The target is protein FasE from Escherichia coli.

Target sequence: MKYLFTILLIFICKYGYTFVSNPLLYPFPNDTKIIIHSEGNGKIKKGILKITNPGESPWIVQSWTEGSEGKKTAVYPALARIEAKSSLVLKIYPQPNDKDKSEWMVVLFIPPDSLRKPSELTIPIAYRLKII

Starting minibinder sequence: DEEYARRIFIKKARKAFRALLKEYKEEKGKLKSKKAKKAFVKSFYELQKSRVKSLSKATGIDFEKYFNEFLEEQLEKLLAQ

In silico complex, binder last:
Amino acid sequence: MKYLFTILLIFICKYGYTFVSNPLLYPFPNDTKIIIHSEGNGKIKKGILKITNPGESPWIVQSWTEGSEGKKTAVYPALARIEAKSSLVLKIYPQPNDKDKSEWMVVLFIPPDSLRKPSELTIPIAYRLKII
Amino acid sequence: DEEYARRIFIKKARKAFRALLKEYKEEKGKLKSKKAKKAFVKSFYELQKSRVKSLSKATGIDFEKYFNEFLEEQLEKLLAQ
């Protein structure tokens, strides 16, 4: 019947286009805090943080420290790409002095623009982790 | 703080809503009937719901609440046209 085919075509057009999206899985830090360890007979202080991207898309990672006045400890790497289904290690090397008082490590996860559609709600997120 | 995060979330949600509405109008024409307007808002909800849930889990903020409030506002605006 002519009507049945017309209804089917309309139905296909309604369901056949672009309103289905894959679930988004956010990257995350593997710990809630960063513990500073001593190495090299106590002369080197080191903190590490593993981060994990469980998703199907790469993300940009930007990291820094925050704290009291004074020189900030650099994060290594400060800017990186974490690939799909992968992990990455971030490192800090605090100086052993009273002015090296970074209290927080911030890790910002940014989705790449090339993987975002304008109609999809994807928001950068940041974690603040205590350095202890 | 949570209020700042809410403002950013709503700004992004509004941008995404306008983008999907533009795509709809280009493919199917104007939203005219009350039924079509409700169906559109429901489609936008379905598109975003897992993202909003994942964002809420990642941040510890109840963005599902803010998203539902946003959707009610958007539907109200569409129905007033």
């Amino acid at each position: 019947m002519k009507y049945l085919f017309t209804i089917l075509l309309i139905f296909i057009c309604k369901y056949g286009y672009t309103f289905v999206s894959n679930p988004l899985l956010y990257p995350f830090p593997n710990d809630t805090k960063i513990i500073i360890h001593s190495e090299g007979n106590g002369k080197i202080k080191k903190g590490i943080l593993k981060i994990t991207n469980p998703g199907e898309s790469p993300w940009i990672v930007q990291s820094w420290t925050e704290g009291s006045e004074g020189k900030k400890t650099a994060v290594y790497p400060a800017l990186a790409r974490i690939e799909a289904k992968s992990s990455l290690v971030l490192k800090i090397y605090p100086q052993p002095n009273d002015k090296d008082k970074s209290e927080w490590m911030v890790v910002l996860f940014i989705p790449p623009d090339s993987l975002r559609k304008p109609s999809e709600l994807t928001i950068p997120i940041a974690y603040r982790l205590k350095i202890i | 703080d949570e209020e700042y995060a809410r403002r950013i979330f709503i700004k992004k949600a509004r941008k995404a809503f306008r983008a999907l509405l533009k795509e709809y109008k280009e493919e199917k024409g104007k939203l005219k009937s009350k039924k079509a307007k409700k169906a559109f808002v429901k489609s936008f909800y379905e598109l975003q719901k897992s993202r909003v849930k994942s964002l809420s889990k990642a941040t510890g903020i109840d963005f599902e609440k803010y998203f539902n409030e946003f959707l009610e506002e958007q539907l109200e605006k569409l129905l007033a046209q």

All structures here are computed rather than measured, and each change in binding reflects how a prediction rates that variant's interface.

## Round 1: Leu47 and Leu55

The starting design is the first template. In its second helix, Leu47, which touches target Ser21, changes to Ile, and Leu55, which rests on target Tyr26 and Ile123, changes to Phe. Predicted binding is about the same, so the template stays. The pose shifts: Ile47 meets target Phe19 and Phe55 adds Ile125, but binder Ala13 leaves target Leu121. The gains and losses may cancel.

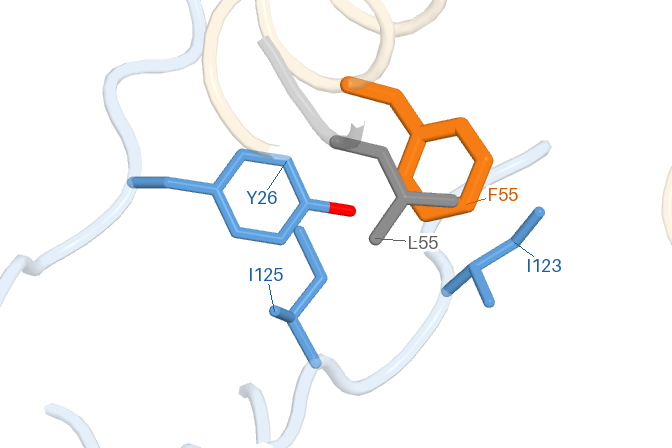
Leu55 to Phe beside target Tyr26, Ile123 and Ile125, with the old side chain gray, the new one orange and target residues blue, as in all close-ups. Each close-up shows one of several predicted models, with close polar atoms joined by dashes; the description keeps to bonds found in a majority of the models.

## Round 2: Phe9 and Ala58

Phe9 in helix 1 changes to Leu, and Ala58 in helix 2 to Phe. Phe9 covers target Leu121 and Ile123, while Ala58 sits against Tyr26 and makes a backbone hydrogen bond to Tyr127. The pair is expected to reduce affinity sharply and is dropped. No reliable bound arrangement emerges. Leucine may underfill the hydrophobic contact, or a ring at 58 may crowd the backbone's close approach.

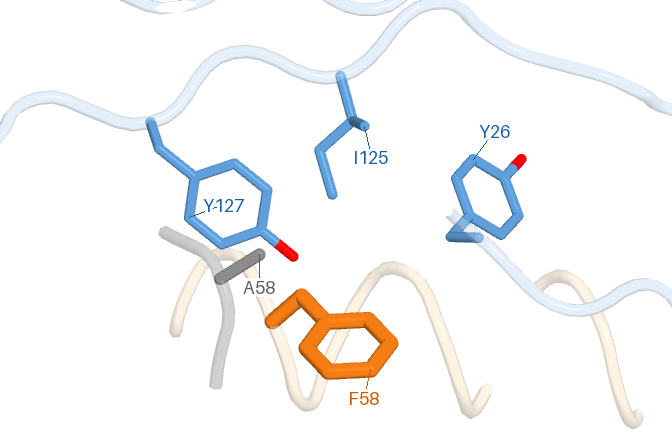
Ala58 to Phe with target Tyr26, Ile125 and Tyr127.

## Round 3: Tyr24, Lys28, Ser50 and Phe67

The changes are Tyr24 to Phe, Lys28 to Glu, Ser50 to Ala and Phe67 to Tyr. The first two have no lasting target contact, Ser50 grazes target Pro23, and Phe67 in helix 3 grazes Leu121. Predicted binding is weaker, and the template holds. The placement of the binder becomes uncertain, which such marginal contacts do not explain.

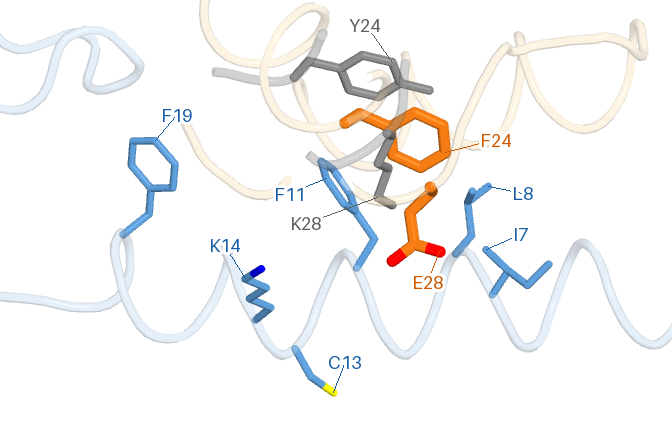
Tyr24 to Phe and Lys28 to Glu, shown with target Ile7, Leu8, Phe11, Cys13, Lys14 and Phe19.

## Round 4: Leu20 and Ser54

Leu20, against target Ser119, changes to Asn. Ser54, which touches target Tyr26 and hydrogen-bonds to the Leu24 backbone, changes to Ala. The predicted effect is neutral, and neither is kept. Asn20 adds a hydrogen bond to the Ser119 backbone, while Ala54 trades its bond for nonpolar contact with Leu24, alongside Tyr26. The serine hydroxyl appears dispensable.

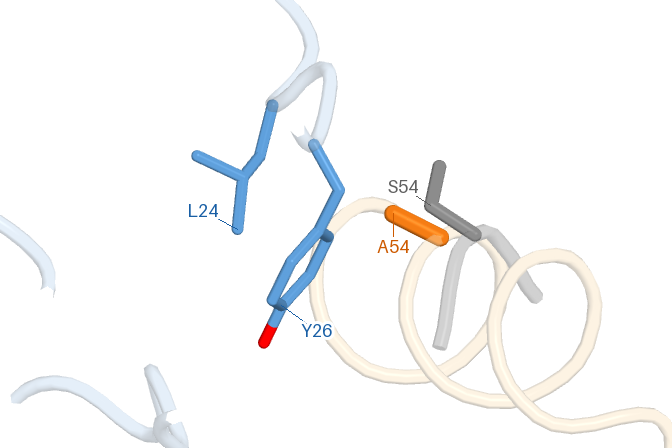
Ser54 to Ala next to target Leu24 and Tyr26.

## Round 5: Lys12 and Ser54

Lys12, lying against target Ile123, changes to Tyr. Ser54 again changes to Ala, giving up its bond to the target Leu24 backbone. This combination is expected to enhance affinity and becomes the template. Tyr12 spans target Ile123 and Pro124, and Ala54 rests on Leu24 and Tyr26. Both plausibly suit these largely nonpolar surfaces, though neither change is tested alone.

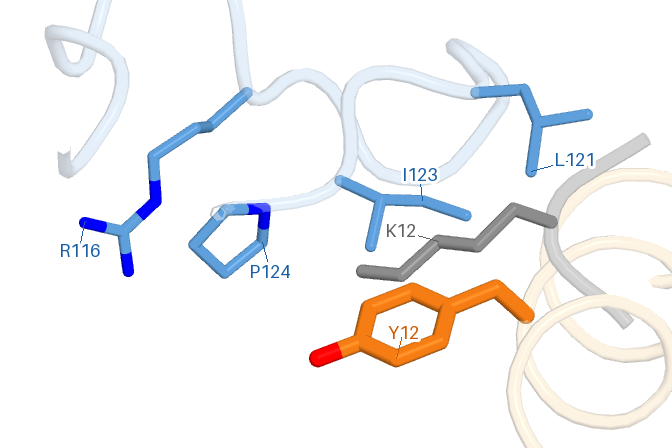
Lys12 to Tyr among target Arg116, Leu121, Ile123 and Pro124.

## Round 6: Glu27, Gln48, Lys53 and Glu64

Glu27 changes to Lys, Gln48 to Asn, Lys53 to Glu and Glu64 to Ile. Only Gln48 steadily engages the target, hydrogen-bonding to the backbone of Ser119 and Leu121 and leaning on Glu120 and Leu121. Predicted binding is stronger, and the whole set enters the template.

Asn48 keeps those hydrogen bonds but leaves Glu120, and the other new residues stay off the target. Binder Ala16 now reaches target Leu121, and Leu47 reaches Ser119. A shorter amide may let this target loop settle closer, but the credit belongs to the group.

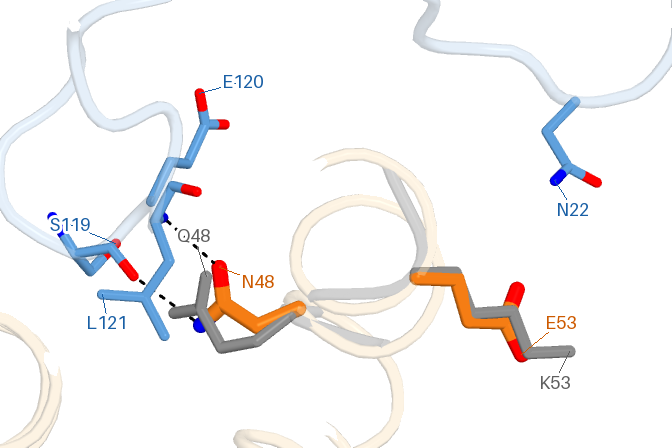
Gln48 to Asn and Lys53 to Glu with target Asn22, Ser119, Glu120 and Leu121, the old binder overlaid on the new pose.

## Round 7: Arg51 and Glu53

Arg51 changes to Lys, and Glu53, clear of the target, to Thr. The arginine forms a salt bridge with target Glu120, hydrogen-bonds to Thr122 and lies along Leu24 and Leu121. Little change in affinity is expected, so the template stays. Lys51 loses the Thr122 bond but preserves the rest, suggesting that a long, positive side chain is what matters.

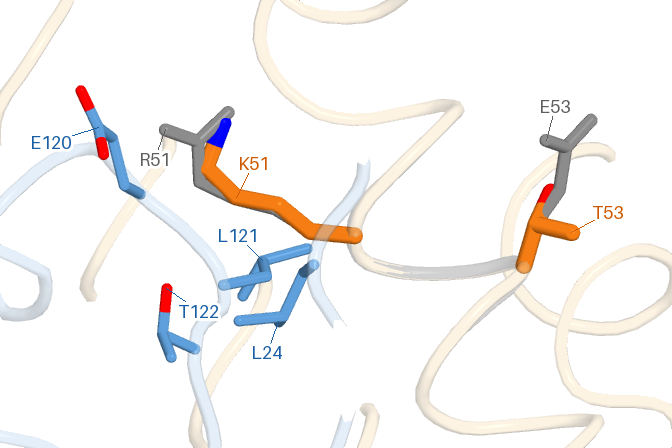
Arg51 to Lys and Glu53 to Thr with target Leu24, Glu120, Leu121 and Thr122, the old binder overlaid on the new pose.

## Round 8: Asp1 and Thr59

Asp1, at the free amino terminus, changes to Ile. Thr59, which brushes target Ile125 from helix 2, changes to Leu. Predicted binding holds level, and neither is adopted. Leu59 makes fuller contact with Ile125, a natural hydrophobic match, but the pose shifts and may offset any benefit.

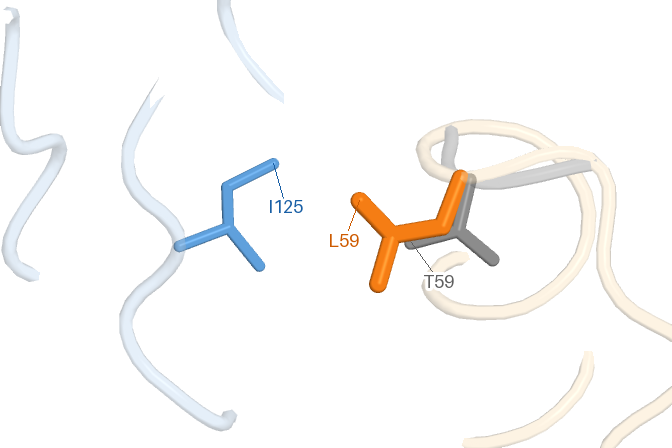
Thr59 to Leu near target Ile125, the old binder overlaid on the new pose.

## Round 9: Tyr12 and Leu20

In helix 1, Tyr12 changes to Gln and Leu20 to Thr. They rest on target Ile123 and Ser119, respectively. The predicted effect is strongly negative, and the template stands. Gln12 still meets Ile123, but Thr20 only skims Ser119, and binder Ala19 loses that residue. Glutamine offers less nonpolar surface, and branched threonine is a poor helix former, so either could contribute.

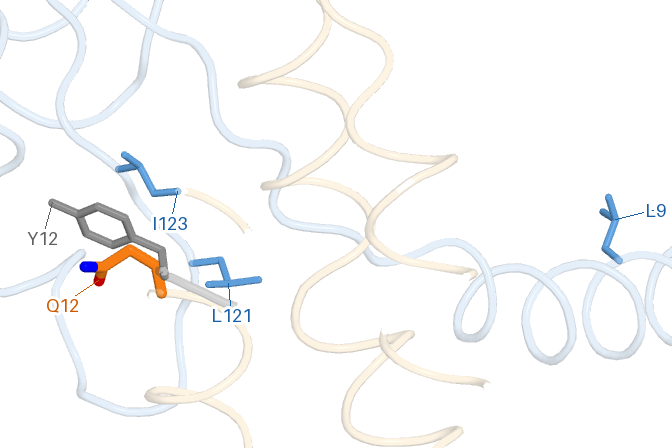
Tyr12 to Gln with target Leu9, Leu121 and Ile123.

## Round 10: Leu47 and Arg51

Leu47, touching target Ser119, changes to His, while Arg51, the partner of target Glu120, changes to Lys. Predicted binding is much weaker, and the variant is set aside. The pose moves, His47 hydrogen-bonds to Glu120, and Lys51 forms no salt bridge. Since lysine kept that bridge in round 7, histidine may be competing for the carboxylate.

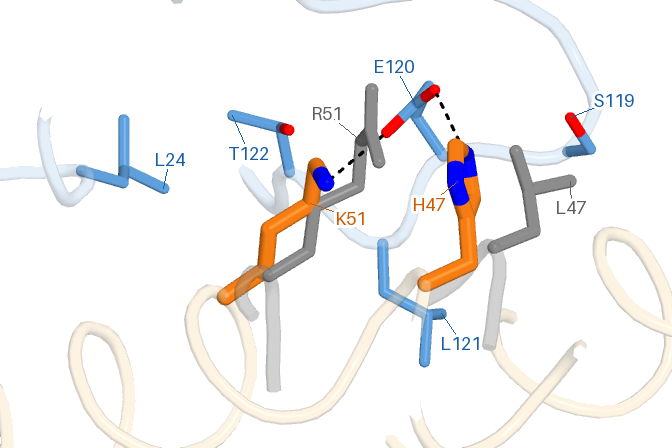
Arg51 to Lys and Leu47 to His with target Leu24 and Ser119 through Thr122.

## Round 11: Tyr12 and Leu20

Tyr12, on target Ile123, changes back to Lys, and Leu20, on target Ser119, changes to Tyr. Affinity is expected to stay roughly unchanged, as does the template. Each new residue keeps its predecessor's partner. Lysine's hydrocarbon stem may cover Ile123 adequately, or Tyr20 may compensate, which cautions against crediting round 5 to Tyr12 alone.

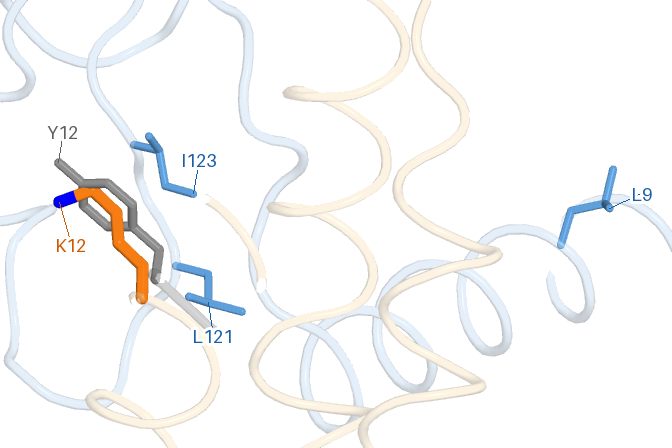
Tyr12 to Lys with target Leu9, Leu121 and Ile123.

## Round 12: Phe44 and Thr59

Phe44 in helix 2 changes to Leu, and Thr59 to Asp. Their contacts are light: Phe44 with target Ser119 and Leu121, Thr59 with Ile125. These changes are expected to reduce affinity greatly and are discarded. In a shifted pose, Leu44 no longer reaches Leu121, and Asp59 presses on Ile125. A charge against a hydrophobic side chain is probably costly, and the lost ring may matter too.

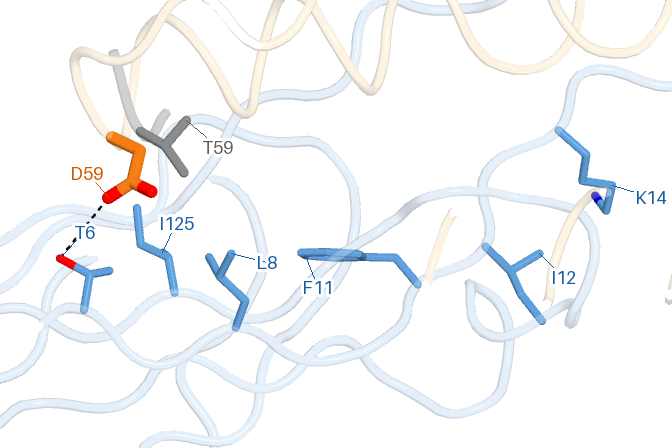
Thr59 to Asp, shown with target Thr6, Leu8, Phe11, Ile12, Lys14 and Ile125.

## Round 13: Asp1 and Leu55

Asp1, away from the target, changes to Glu. Leu55, against target Tyr26 and Ile123, changes to Lys. Predicted binding is far weaker, so the template remains. Lys55 keeps only Ile123, and the binder repositions: its Tyr4 finds target Glu66 and Val106, while Tyr12 leaves Ile123 and both Leu47 and Asn48 lose their hold on Ser119. The hydrophobic patch probably accommodates a charge poorly.

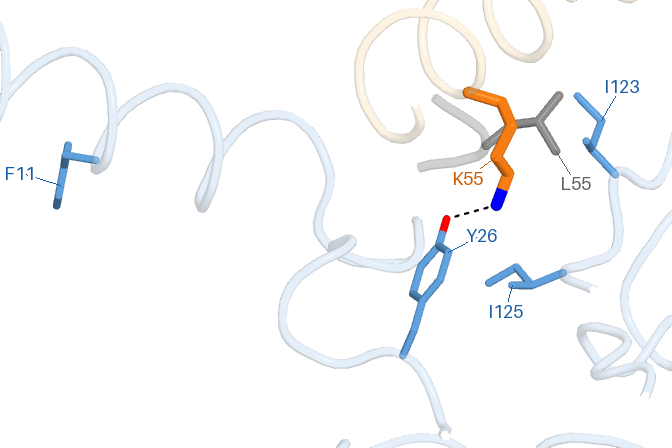
Leu55 to Lys with target Phe11, Tyr26, Ile123 and Ile125.

## Round 14: Asp1 and Leu20

Asp1, still without a target partner, changes to Ser, and Leu20, against target Ser119, to His. The predicted effect is positive, and this becomes the template. Ser1 makes no steady contact and His20 only brushes Ser119, so the contacts leave the gain unexplained.

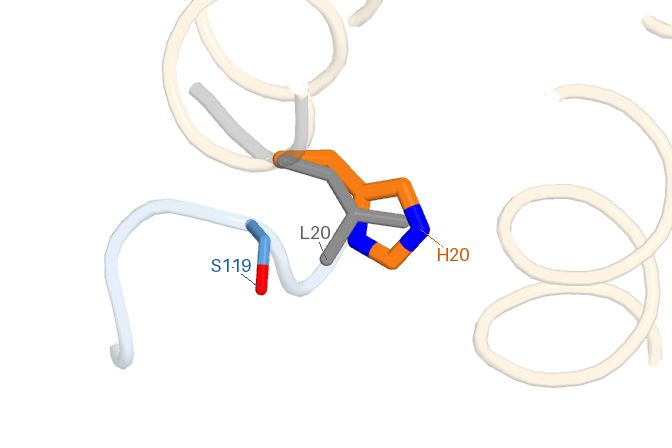
Leu20 to His near target Ser119.

## Round 15: Ala16 and Phe44

Ala16 changes to Leu and Phe44 to Leu. Ala16 nestles against target Ser119 and Leu121, which Phe44 touches lightly. A large negative effect is predicted, and neither is kept. Leu16 adds target Glu120, and binder Glu23 bonds to Ser119, but binder Ala13, Leu44, Asn48 and Phe67 all lose Leu121. Extra bulk at 16 may push that leucine from its pocket, although Leu44 also featured in round 12's decline.

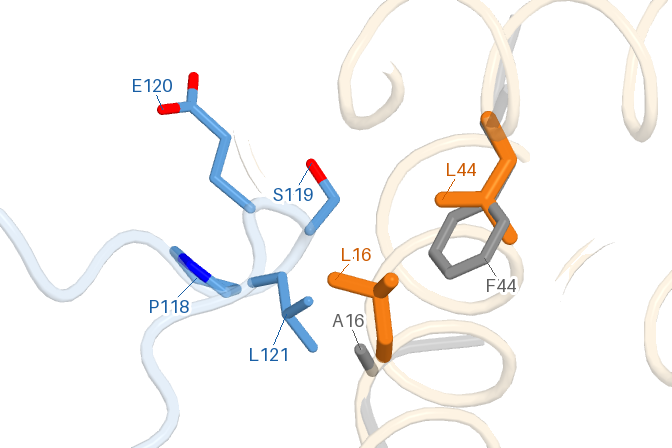
Ala16 to Leu and Phe44 to Leu with target Pro118 through Leu121.

## Round 16: Ala19 and Leu55

Ala19, touching target Pro118 and Ser119, changes to Thr. Leu55, on target Tyr26 and Ile123, changes to Arg. Predicted binding becomes much weaker, leaving the template in place. Thr19 keeps its partners, while Arg55 abandons Tyr26, reaches Ile125 and bonds to the Ile123 backbone. Binder Tyr12, Ala13 and Ala16 lose contacts with the target loop. As in round 13, a charge at 55 seems to unsettle the fit.

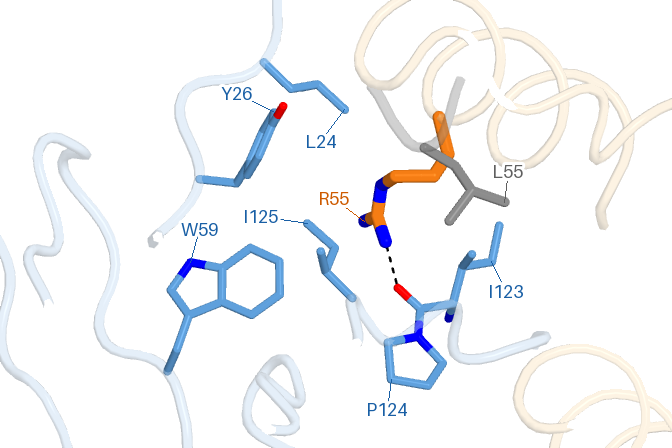
Leu55 to Arg with target Leu24, Tyr26, Trp59 and Ile123 through Ile125.

## Round 17: His20, Phe44, Leu47 and Arg51

His20 changes to Tyr, Phe44 to Ala, Leu47 to Met and Arg51 to Met. The first three border target Ser119, and Arg51 pairs with Glu120. The set is expected to reduce affinity substantially and is not retained. Tyr20 meets Ser119, but the pose shifts, Ala44 loses the target, and Met51 touches only Thr122. Binder Asn48 also loses its Ser119 bond. The missing salt bridge and ring are both plausible causes.

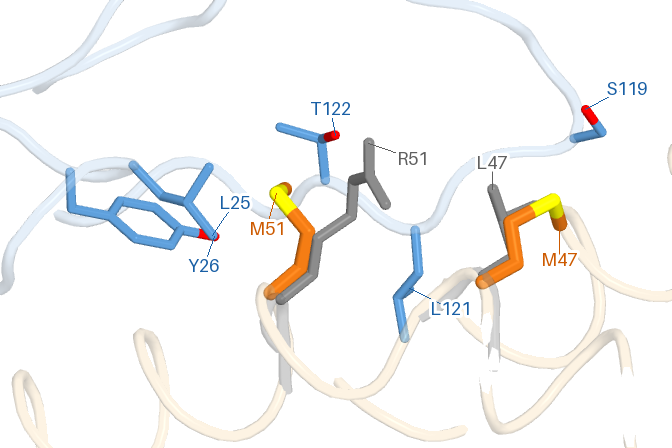
Arg51 to Met and Leu47 to Met with target Leu25, Tyr26, Ser119, Leu121 and Thr122, the old binder overlaid on the new pose.

## Round 18: Arg51 and Ala54

Arg51, salt-bridged to target Glu120, changes to Asp. Ala54, against target Leu24 and Tyr26, changes to Pro. The predicted effect is severely negative, and the template stays. The prediction cannot place the binder reliably. Aspartate would likely repel Glu120, and proline could break helix 2.

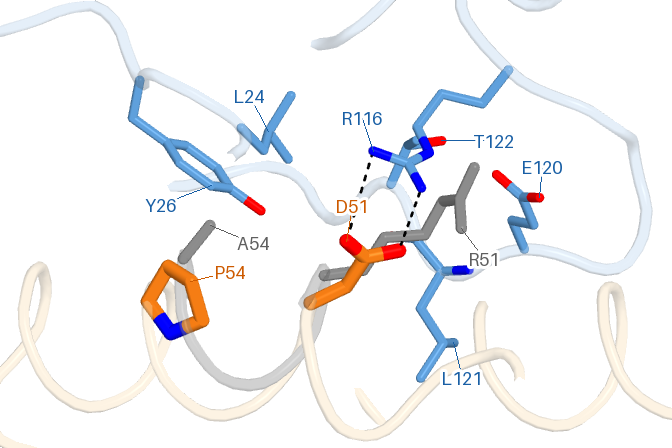
Arg51 to Asp and Ala54 to Pro with target Leu24, Tyr26, Arg116 and Glu120 through Thr122.

## Round 19: Ala16 and Leu47

Ala16, on target Ser119 and Leu121, changes to Thr, and Leu47, on Ser119, to Ala. Predicted binding is far weaker, and both are dropped. Thr16 adds target Glu120, while Ala47 loses contact. The pose shifts, binder Ala13 and Phe67 release Leu121, and Asn48 loses its Ser119 bond. The echo of round 15 suggests crowding at 16, though the smaller residue at 47 may contribute.

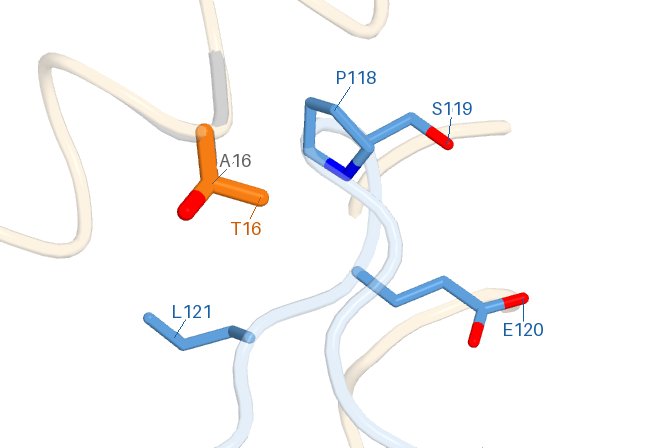
Ala16 to Thr with target Pro118 through Leu121, the old binder overlaid on the new pose.

## The final design

The best design is the round 14 template, which carries Ser1, Tyr12, His20, Lys27, Asn48, Glu53, Ala54 and Ile64. Its modelled interface is confident, and its predicted binding is much stronger than that of the starting design.

Final sequence: SEEYARRIFIKYARKAFRAHLKEYKEKKGKLKSKKAKKAFVKSFYELNKSRVEALSKATGIDFIKYFNEFLEEQLEKLLAQ

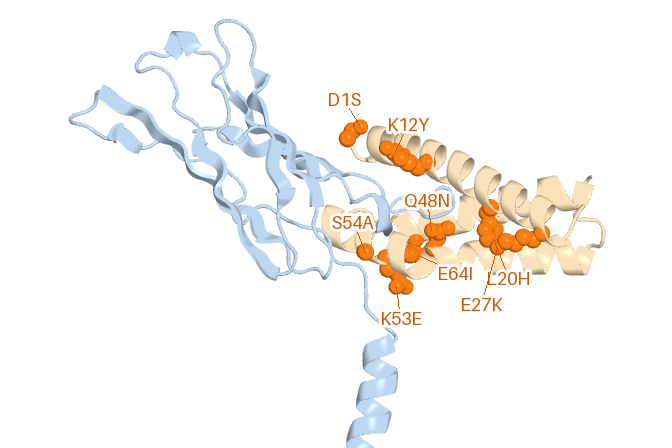
The final complex, with the target pale blue, the binder pale orange and side chains that differ from the start as orange spheres.

## What the predictions favor

The predictions favor a binder that cradles the target's loop from Pro118 to Pro124 and reaches Leu24, Tyr26 and Tyr127. Because changes came in groups, the preferences at individual positions are inferences.

Target Leu121 and Ile123 call for nonpolar cover, supplied by binder Phe9, Tyr12, Leu55 and Phe67, with lysine also workable at 12. Position 55 suits Leu or Phe. Small alanines at binder positions 13, 16 and 19 let the loop approach, and those at 54 and 58 fit against target Tyr26. The polar anchors are an amide at binder 48 for the loop's backbone, with Asn in the best design, and Arg or Lys at 51 for target Glu120. Binder position 20 accepts varied residues.

The predictions argue for keeping binder Phe44 and against charges at 55, aspartate at 59, or extra bulk at 16 and 58. They also disfavor histidine or alanine at 47, loss of the positive charge at 51, and proline within helix 2. New contacts seem to help little when they loosen the binder's hold on target Leu121 or Glu120.